Engineer: One leucine stands out at this site, on a loop just past a short strand, where the starting binder's third helix meets the target. That target is a 2Fe-2S iron-sulfur cluster binding domain-containing protein from Pseudomonadota, and the binder is a 65-residue minibinder.

Target sequence: MPNVTFSSPLLSHPVTIFTADEESSNVLALAEAHRIPLPHVCGRGECGDCMIDVLTLSGKLLGSILTEKEKARLSAAGKMTPEDIRLAEAKDIAPRYRLACQFVPRYEDVLVKFSGRPGDA

Starting binder: SNYFEEIREVFMEKVEENGDEISEEDIEKIEEMIREKLRYEPVTDEDVEDIALLLYPHWKHKFKQ

A model of the two together, with the target as the first chain:
């Protein structure tokens, strides 16, 4: 599993979780296992509280795909446009915002930024 | 604006903070990656720390272990 770095005003310093973990997990599960205070309620992609800002060196969509549920929730929050979806699906361009409970990093390390306010990545 | 040196400085702070050793060869690889990233993307003041934070685990994963 790729390394995941968490950065947030709620943290005194950025925290990197190195790939000692053998199992793939979504970012919410990883955060909970390592006591990172990522907002969440449902854990199922329905409420949007676990919204995160995801950055990678490539900018390519290499992690878990966007499901219809995740697209609908992010769109309803104003964080994903039809063009974002088109670029992700046609050009493999990573969208800026994901739901941590739906995002599984793969193939390259990620920086995960969160504000600490639910639904406000 | 030359964000190369700023990104390099933030990266080196992370290496020192974690007590890692970095060779001159590793430094050259990191500098190449910074130049490549800067060549194709607009870079803002906000990007400086983000790029460095992405480089550190990548270097450790790909080159250092």
């Amino acid at each position: 599993m790729p390394n995941v770095t968490f950065s947030s005003p709620l943290l005194s310093h950025p925290v990197t979780i190195f790939t000692a973990d053998e199992e793939s997990s979504n970012v919410l599960a990883l955060a909970e296992a390592h006591r990172i205070p990522l907002p969440h309620v449902c854990g199922r992609g329905e409420c949007g509280d676990c919204m995160i800002d995801v950055l990678t060196l490539s900018g390519k969509l290499l992690g878990s795909i966007l499901t219809e549920k995740e697209k609908a929730r992010l769109s309803a929050a104003g964080k994903m446009t039809p063009e974002d979806i088109r670029l992700a699906e046609a050009k493999d361009i990573a969208p800026r915002y994901r739901l941590a409970c739906q995002f599984v990093p793969r193939y390259e390390d990620v920086l995960v930024k969160f504000s600490g306010r639910p639904g406000d990545a | 604006s030359n964000y190369f040196e700023e990104i390099r400085e933030v990266f080196m702070e992370k290496v020192e903070e974690n007590g890692d050793e970095i060779s001159e060869e590793d430094i050259e690889k990191i500098e190449e990656m910074i130049r490549e990233k800067l060549r194709y993307e607009p870079v803002t003041d906000e990007d400086v720390e983000d790029i460095a934070l992405l480089l550190y685990p990548h270097w450790k994963h790909k080159f250092k272990q």

Analyst: That leucine is target L57. Every structure and every effect on binding here comes from prediction, and none is measured. Each variant is compared with the parent, the best design so far.

Engineer: What happens with D50→E+K60→R?

Analyst: On the third helix, binder D50 lies against target L55 and L111 and forms a salt bridge with target K113, while binder K60 has no regular partner. The modelled interface deteriorates sharply, leaving no reliable pose. Glutamate keeps the charge, so its extra length may be a poor fit, though the arginine could also contribute.

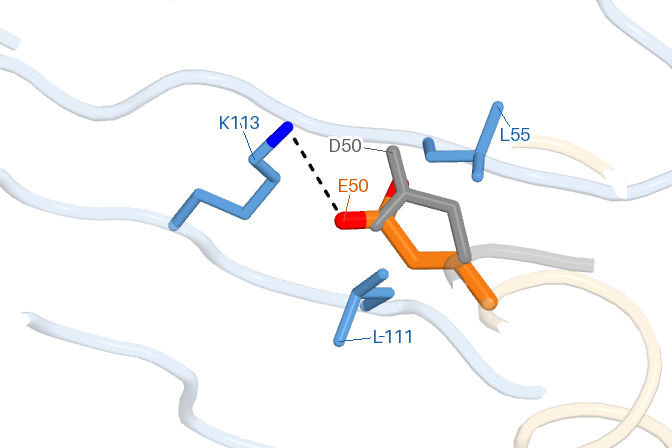
D50→E beside target L55, L111 and K113, with the old side chain gray, the new one orange and target residues blue. In every panel, a dashed line is a polar contact in that particular model; the description keeps to bonds found in a majority of the models.

Engineer: And L54→V+L55→Q, further along that helix?

Analyst: Binder L54 nestles among target L55, T56, L57, V110 and L111, and binder L55 touches target L57. Here too the deterioration is large, and no dependable pose emerges. Shortening one leucine and making the other polar probably weakens the hydrophobic cover over this patch.

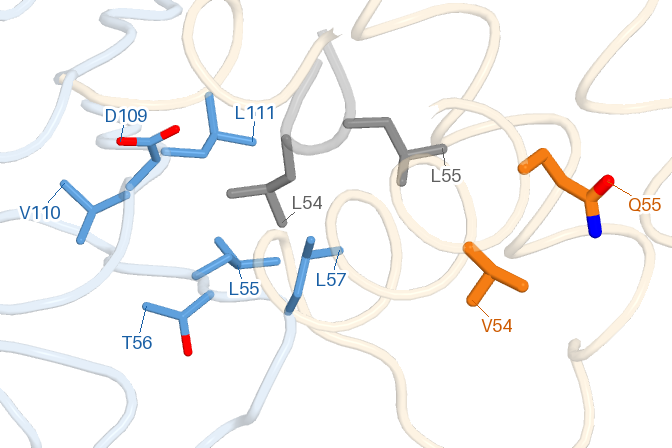
L54→V+L55→Q laid onto the parent's pose, near target L55, T56, L57, V110 and L111.

Engineer: What about K37→W+P57→Q?

Analyst: Binder K37, on the second helix, grazes target T56 and L57. Binder P57, on the third, brushes target N3, T5, T16, F18 and D109. The modelled interface holds about level, so the parent stays. The tryptophan covers target L55, T56 and L57, while the glutamine meets target T16 and hydrogen-bonds through its backbone to target N3. These added contacts bring no clear gain.

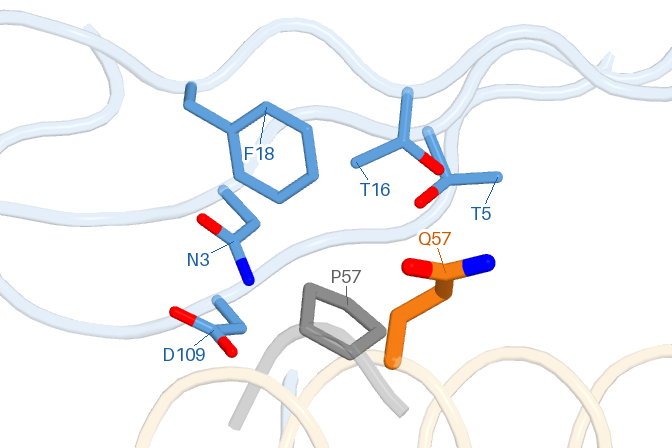
P57→Q near target N3, T5, T16, F18 and D109.

Engineer: How does L54→Y+P57→H fare?

Analyst: It replaces the leucine in the target's L55 to L111 patch and that lightly touching proline. The modelled interface deteriorates badly, and the binder cannot be placed with confidence. Tyrosine may be too bulky for the leucine's space, although the histidine's part cannot be separated.

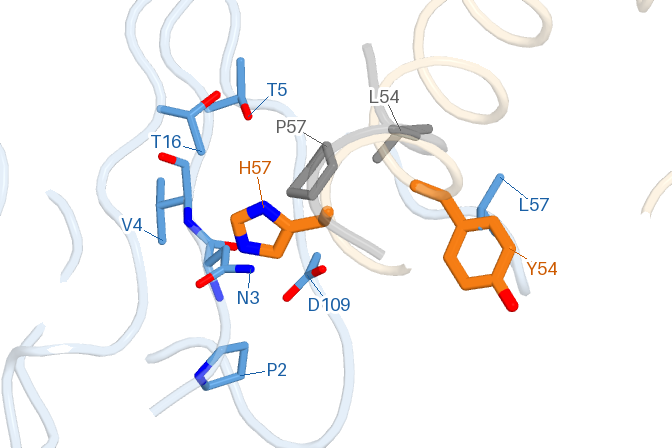
L54→Y+P57→H laid onto the parent's pose, near target N3, T5, T16, L57 and D109.

Engineer: What comes of K37→R+E41→Q+P57→V+H61→N?

Analyst: Binder K37 and P57 make only their glancing contacts, H61 skims target N3 and D109, and E41, in the loop before the third helix, has no consistent partner. The modelled interface improves, and this variant becomes the parent.

Binder R37 hydrogen-bonds to the backbone of target T56 and lies along target S58 and G59. Binder Q41 meets target G59 and R96 and bonds to the backbone of target A94. Binder V57 touches little, and N61 rests on target F18. Nearby, binder Y40 reaches target G59 and K60, and binder D47 pairs with target R96. Hydrogen-bond donors plausibly suit the exposed backbone here, but no single substitution can take the credit.

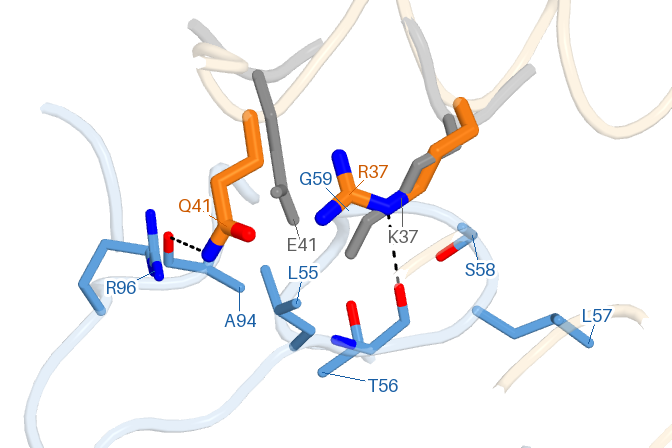
K37→R+E41→Q near target T56, S58, G59, A94 and R96, with the old binder laid onto the new pose.

Engineer: From that parent, what does E36→H+Q41→T+D50→I+I51→M do?

Analyst: Binder E36 brushes target S58 and K60, and I51 brushes target L55. Binder Q41 holds its backbone bond and D50 its salt bridge. A steep deterioration follows. Binder H36 finds no partner and T41 only skims target G59 and I93. Binder I50 keeps the aspartate's neighbours without the charge pairing, and M51 settles against target L55. The lost polar links are the likely cost.

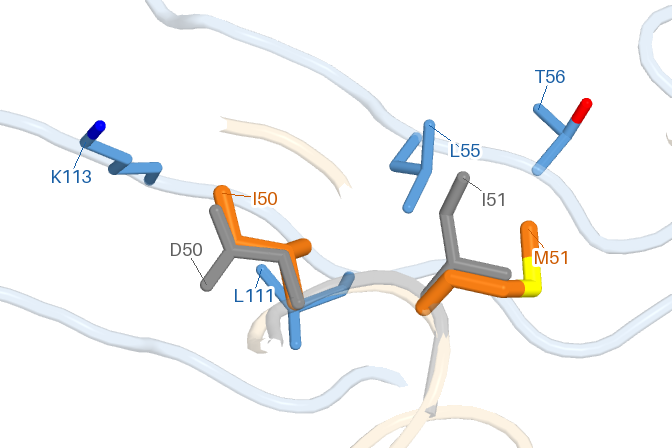
D50→I+I51→M beside target L55, T56, L111 and K113.

Engineer: And in the loop, Y40→D+Q41→L?

Analyst: Binder Y40 lies over target G59 and K60, with Q41 reaching to target A94 and R96. The modelled interface deteriorates greatly. Neither replacement keeps a lasting contact, and binder H58 loses a hydrogen bond to target D109. Aspartate lacks the ring's surface and leucine's side chain cannot hydrogen-bond, which may release the loop.

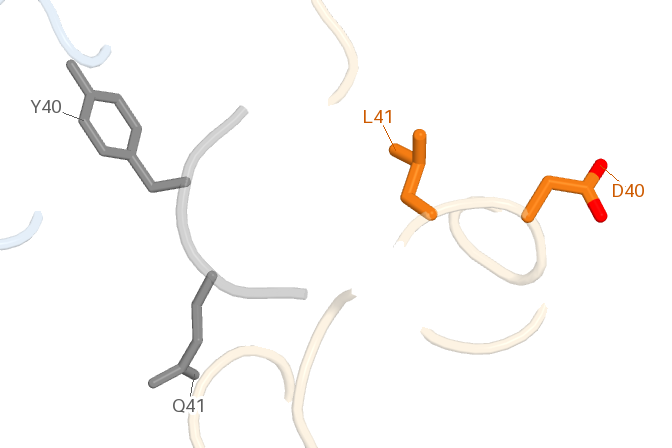
Y40→D+Q41→L with the old binder laid onto the new pose and no target residue near enough to draw.

Engineer: What is the outcome of E36→Q+L54→Q?

Analyst: Binder E36 is at the fringe, by target S58 and K60, while L54 fills its patch and now also touches target D109. The result is a severe deterioration. Binder Q36 makes no regular contact. Binder Q54 keeps most of the leucine's neighbours and even bonds to the backbone of target D109, but binder H58 loses its bond to that residue. Burying an amide among hydrophobic side chains probably costs more than the new bond repays.

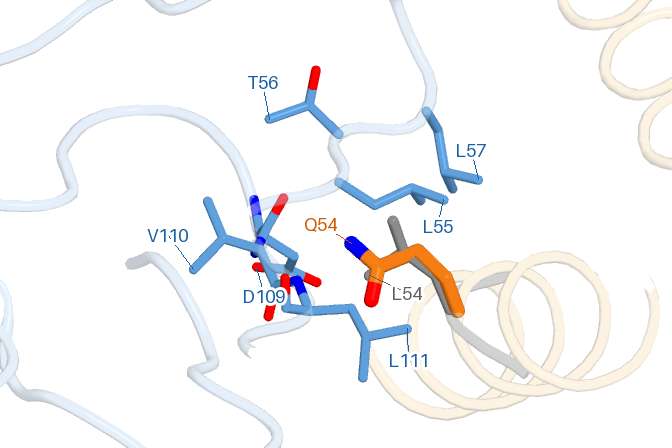
L54→Q among target L55, T56, L57, D109, V110 and L111.

Engineer: How about L53→A+K62→Q?

Analyst: Binder L53 leans on target P14 and L111, and K62 has no stable partner. The modelled interface deteriorates, though less drastically. Neither new residue engages the target, and the bond from binder H58 again disappears. Alanine is presumably too short to span that nonpolar surface.

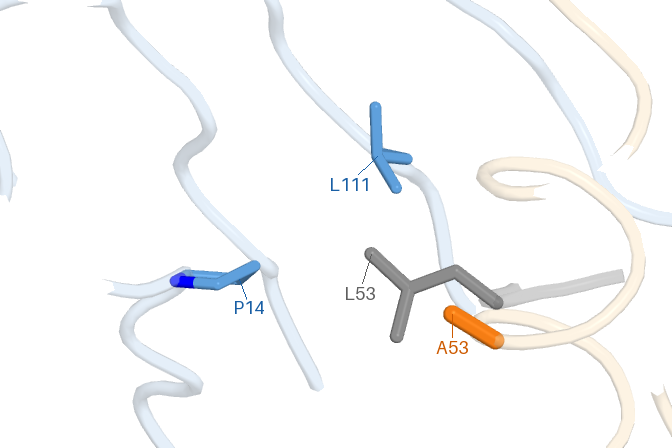
L53→A near target P14 and L111.

Engineer: What follows from R37→W+Y40→H+Q41→L+D50→Y?

Analyst: Binder R37 and Q41 bond to the backbone of target T56 and A94 respectively, Y40 covers target G59 and K60, and D50 pairs with target K113. There is a clear deterioration. Binder W37 lies across target L55 to L57, H40 loses touch, L41 meets target G59, and Y50 meets target S7, L111 and K113. The new packing may offset part of the lost bonding, but apparently not all.

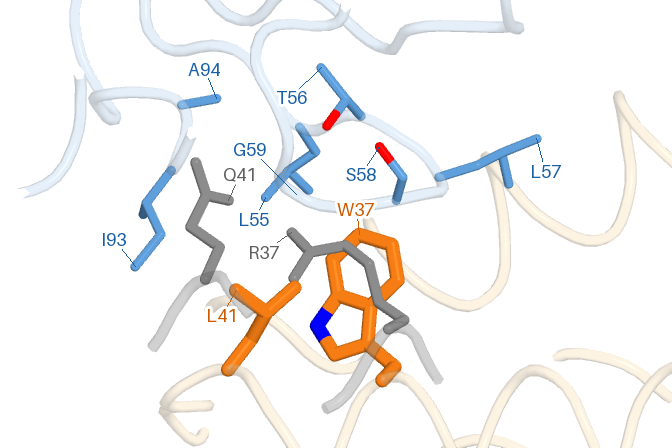
R37→W+Q41→L near target L55 to G59, I93 and A94.

Engineer: And L53→V+L54→S+H58→I+K62→L?

Analyst: The two binder leucines cover the target surface around P14, L57 and L111. Binder H58 touches target L57 and bonds to target D109, while K62 is free. The modelled interface deteriorates heavily, and the pose shifts. Binder V53 only grazes target P14, S54 moves to target T5, and I58 meets target N3, T16, F18 and D109. Binder L62 stays unengaged. Shrinking both leucines may remove what holds the helix in register.

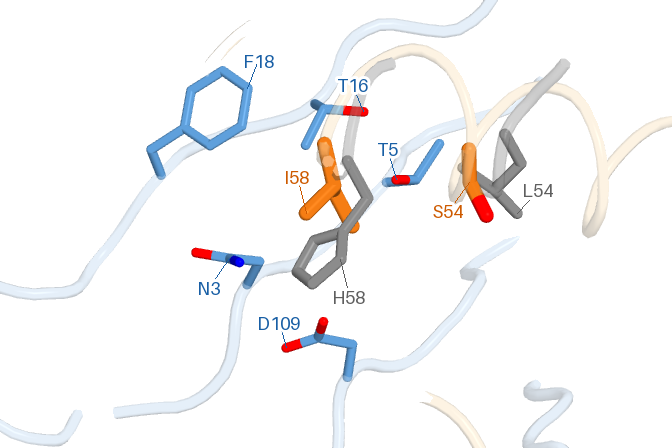
L54→S+H58→I near target N3, T5, T16, F18 and D109, with the old binder laid onto the new pose.

Engineer: Where does Y40→W+D50→S leave things?

Analyst: These replace the ring over target G59 and K60 and the acid paired with target K113. The modelled interface plainly deteriorates. Binder W40 has no lasting contact, and Q41 loses its bond to target A94. Binder S50 still hydrogen-bonds to target K113, but a neutral hydroxyl is likely a weaker partner, and the larger ring may unsettle the loop.

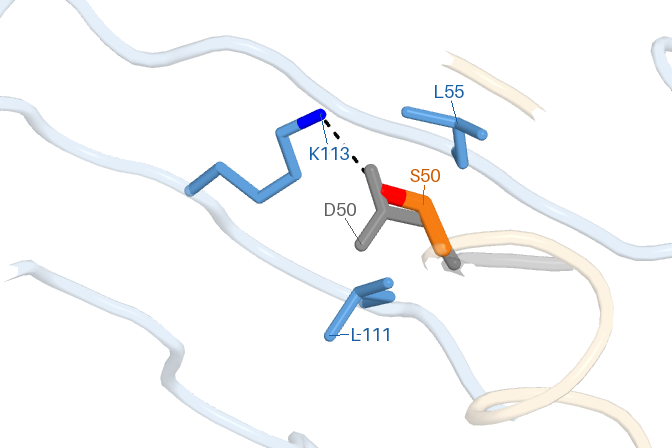
D50→S near target L55, L111 and K113.

Engineer: What does P42→V+L55→M give?

Analyst: In this parent, binder P42 just brushes target R96, and binder L55 just brushes target L57. The modelled interface improves, so both substitutions carry forward. Binder V42 bonds through its backbone to target R96, M55 lies against target L57, and binder Q41 adds bonds to the backbone of target V54 and T56. Replacing proline frees a backbone NH and may let the loop settle, while flexible methionine may reach the target leucine better.

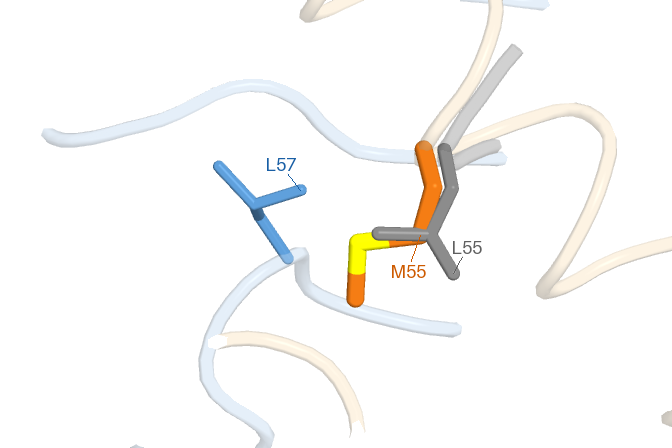
L55→M beside target L57.

Engineer: Then M33→L+V42→P?

Analyst: Binder M33, on the second helix, touches target L57, and V42 has its backbone bond to target R96. The modelled interface is essentially unchanged, and the parent stays. Binder L33 loses contact, P42 skims target I93 and R96, and Q41 gives up its bond to target T56. Those contacts seem dispensable, which hints that binder M55 matters more than V42, though the change at binder position 33 clouds the comparison.

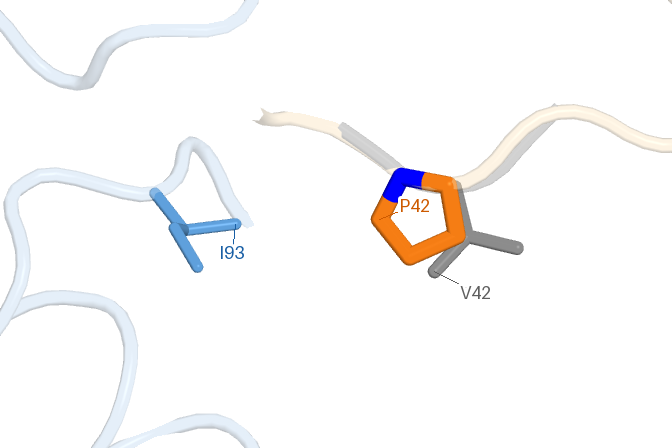
V42→P near target I93.

Engineer: What about E36→D+Q41→E?

Analyst: Binder E36 now has no regular partner. Binder Q41 bonds to the backbone of target V54, T56, G59, A94 and P95, using its own backbone for G59. The modelled interface deteriorates by a wide margin. Binder D36 remains free, E41 merely grazes target G59 and R96, and binder V42 loses its bond. Glutamate has nearly glutamine's shape but no side-chain donor, so backbone carbonyls probably repel it.

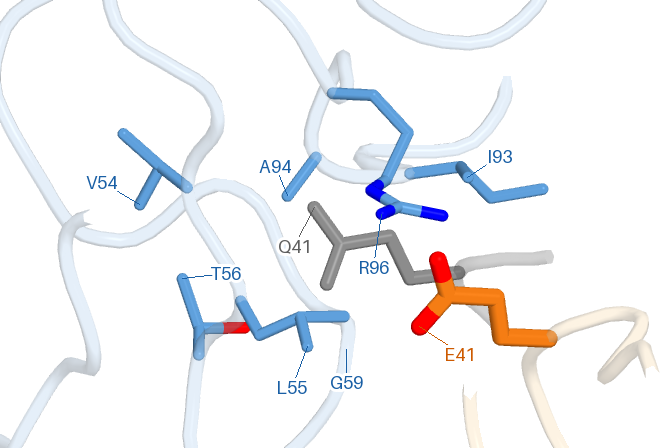
Q41→E near target V54, T56, G59, A94 and R96.

Engineer: And L53→R+H58→Q?

Analyst: Binder L53 rests against target P14 and L111, while H58 touches target L57 and bonds to target D109. The deterioration is large. Both replacements keep those nonpolar neighbours, but the bond to target D109 goes, as do binder Q41's bonds to target V54 and T56. A charge on the nonpolar patch may be costly, though the local contacts do not explain why the loop loosens.

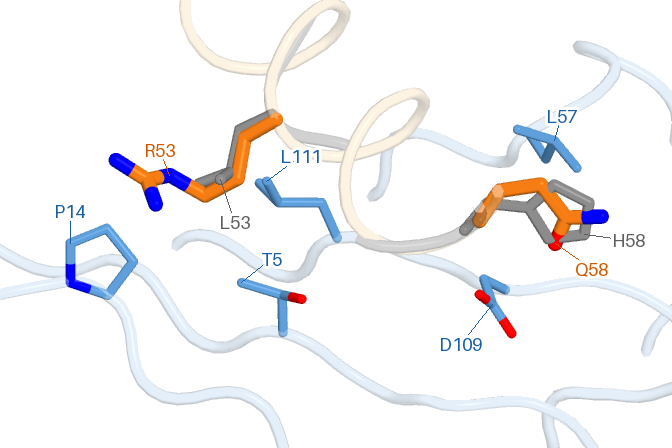
L53→R+H58→Q near target T5, P14, L57, D109 and L111.

Engineer: Which design comes out best, and what does this target want?

Analyst: The best carries K37→R+E41→Q+P42→V+L55→M+P57→V+H61→N. Its modelled interface is confidently placed and greatly improved over the start.

Final binder: SNYFEEIREVFMEKVEENGDEISEEDIEKIEEMIRERLRYQVVTDEDVEDIALLMYVHWKNKFKQ

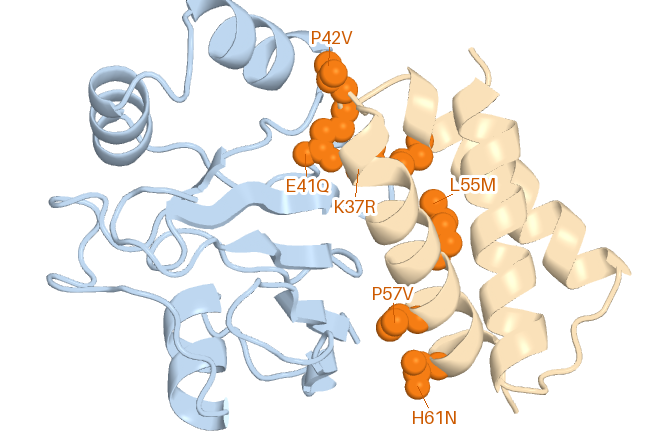
The final complex, with the target pale blue, the binder pale orange and side chains that differ from the start as orange spheres.

Analyst: The predictions favor a hydrophobic center over target L55, L57 and L111, with leucines at binder positions 53 and 54 and methionine at 55. Around it, they favor binder D50 pairing with target K113, D47 with target R96 and K113, and H58 bonding to target D109. Along the target's loops, they favor donors to exposed backbone, above all binder Q41, supported by R37 and the ring of Y40. Binder positions 33 and 42 look more tolerant.

They disfavor smaller, polar or aromatic replacements for binder L54, a short or charged residue at 53, an acid or other substitute for Q41, and a longer or neutral residue at 50. Since every variant combines substitutions, each of these preferences is an inference.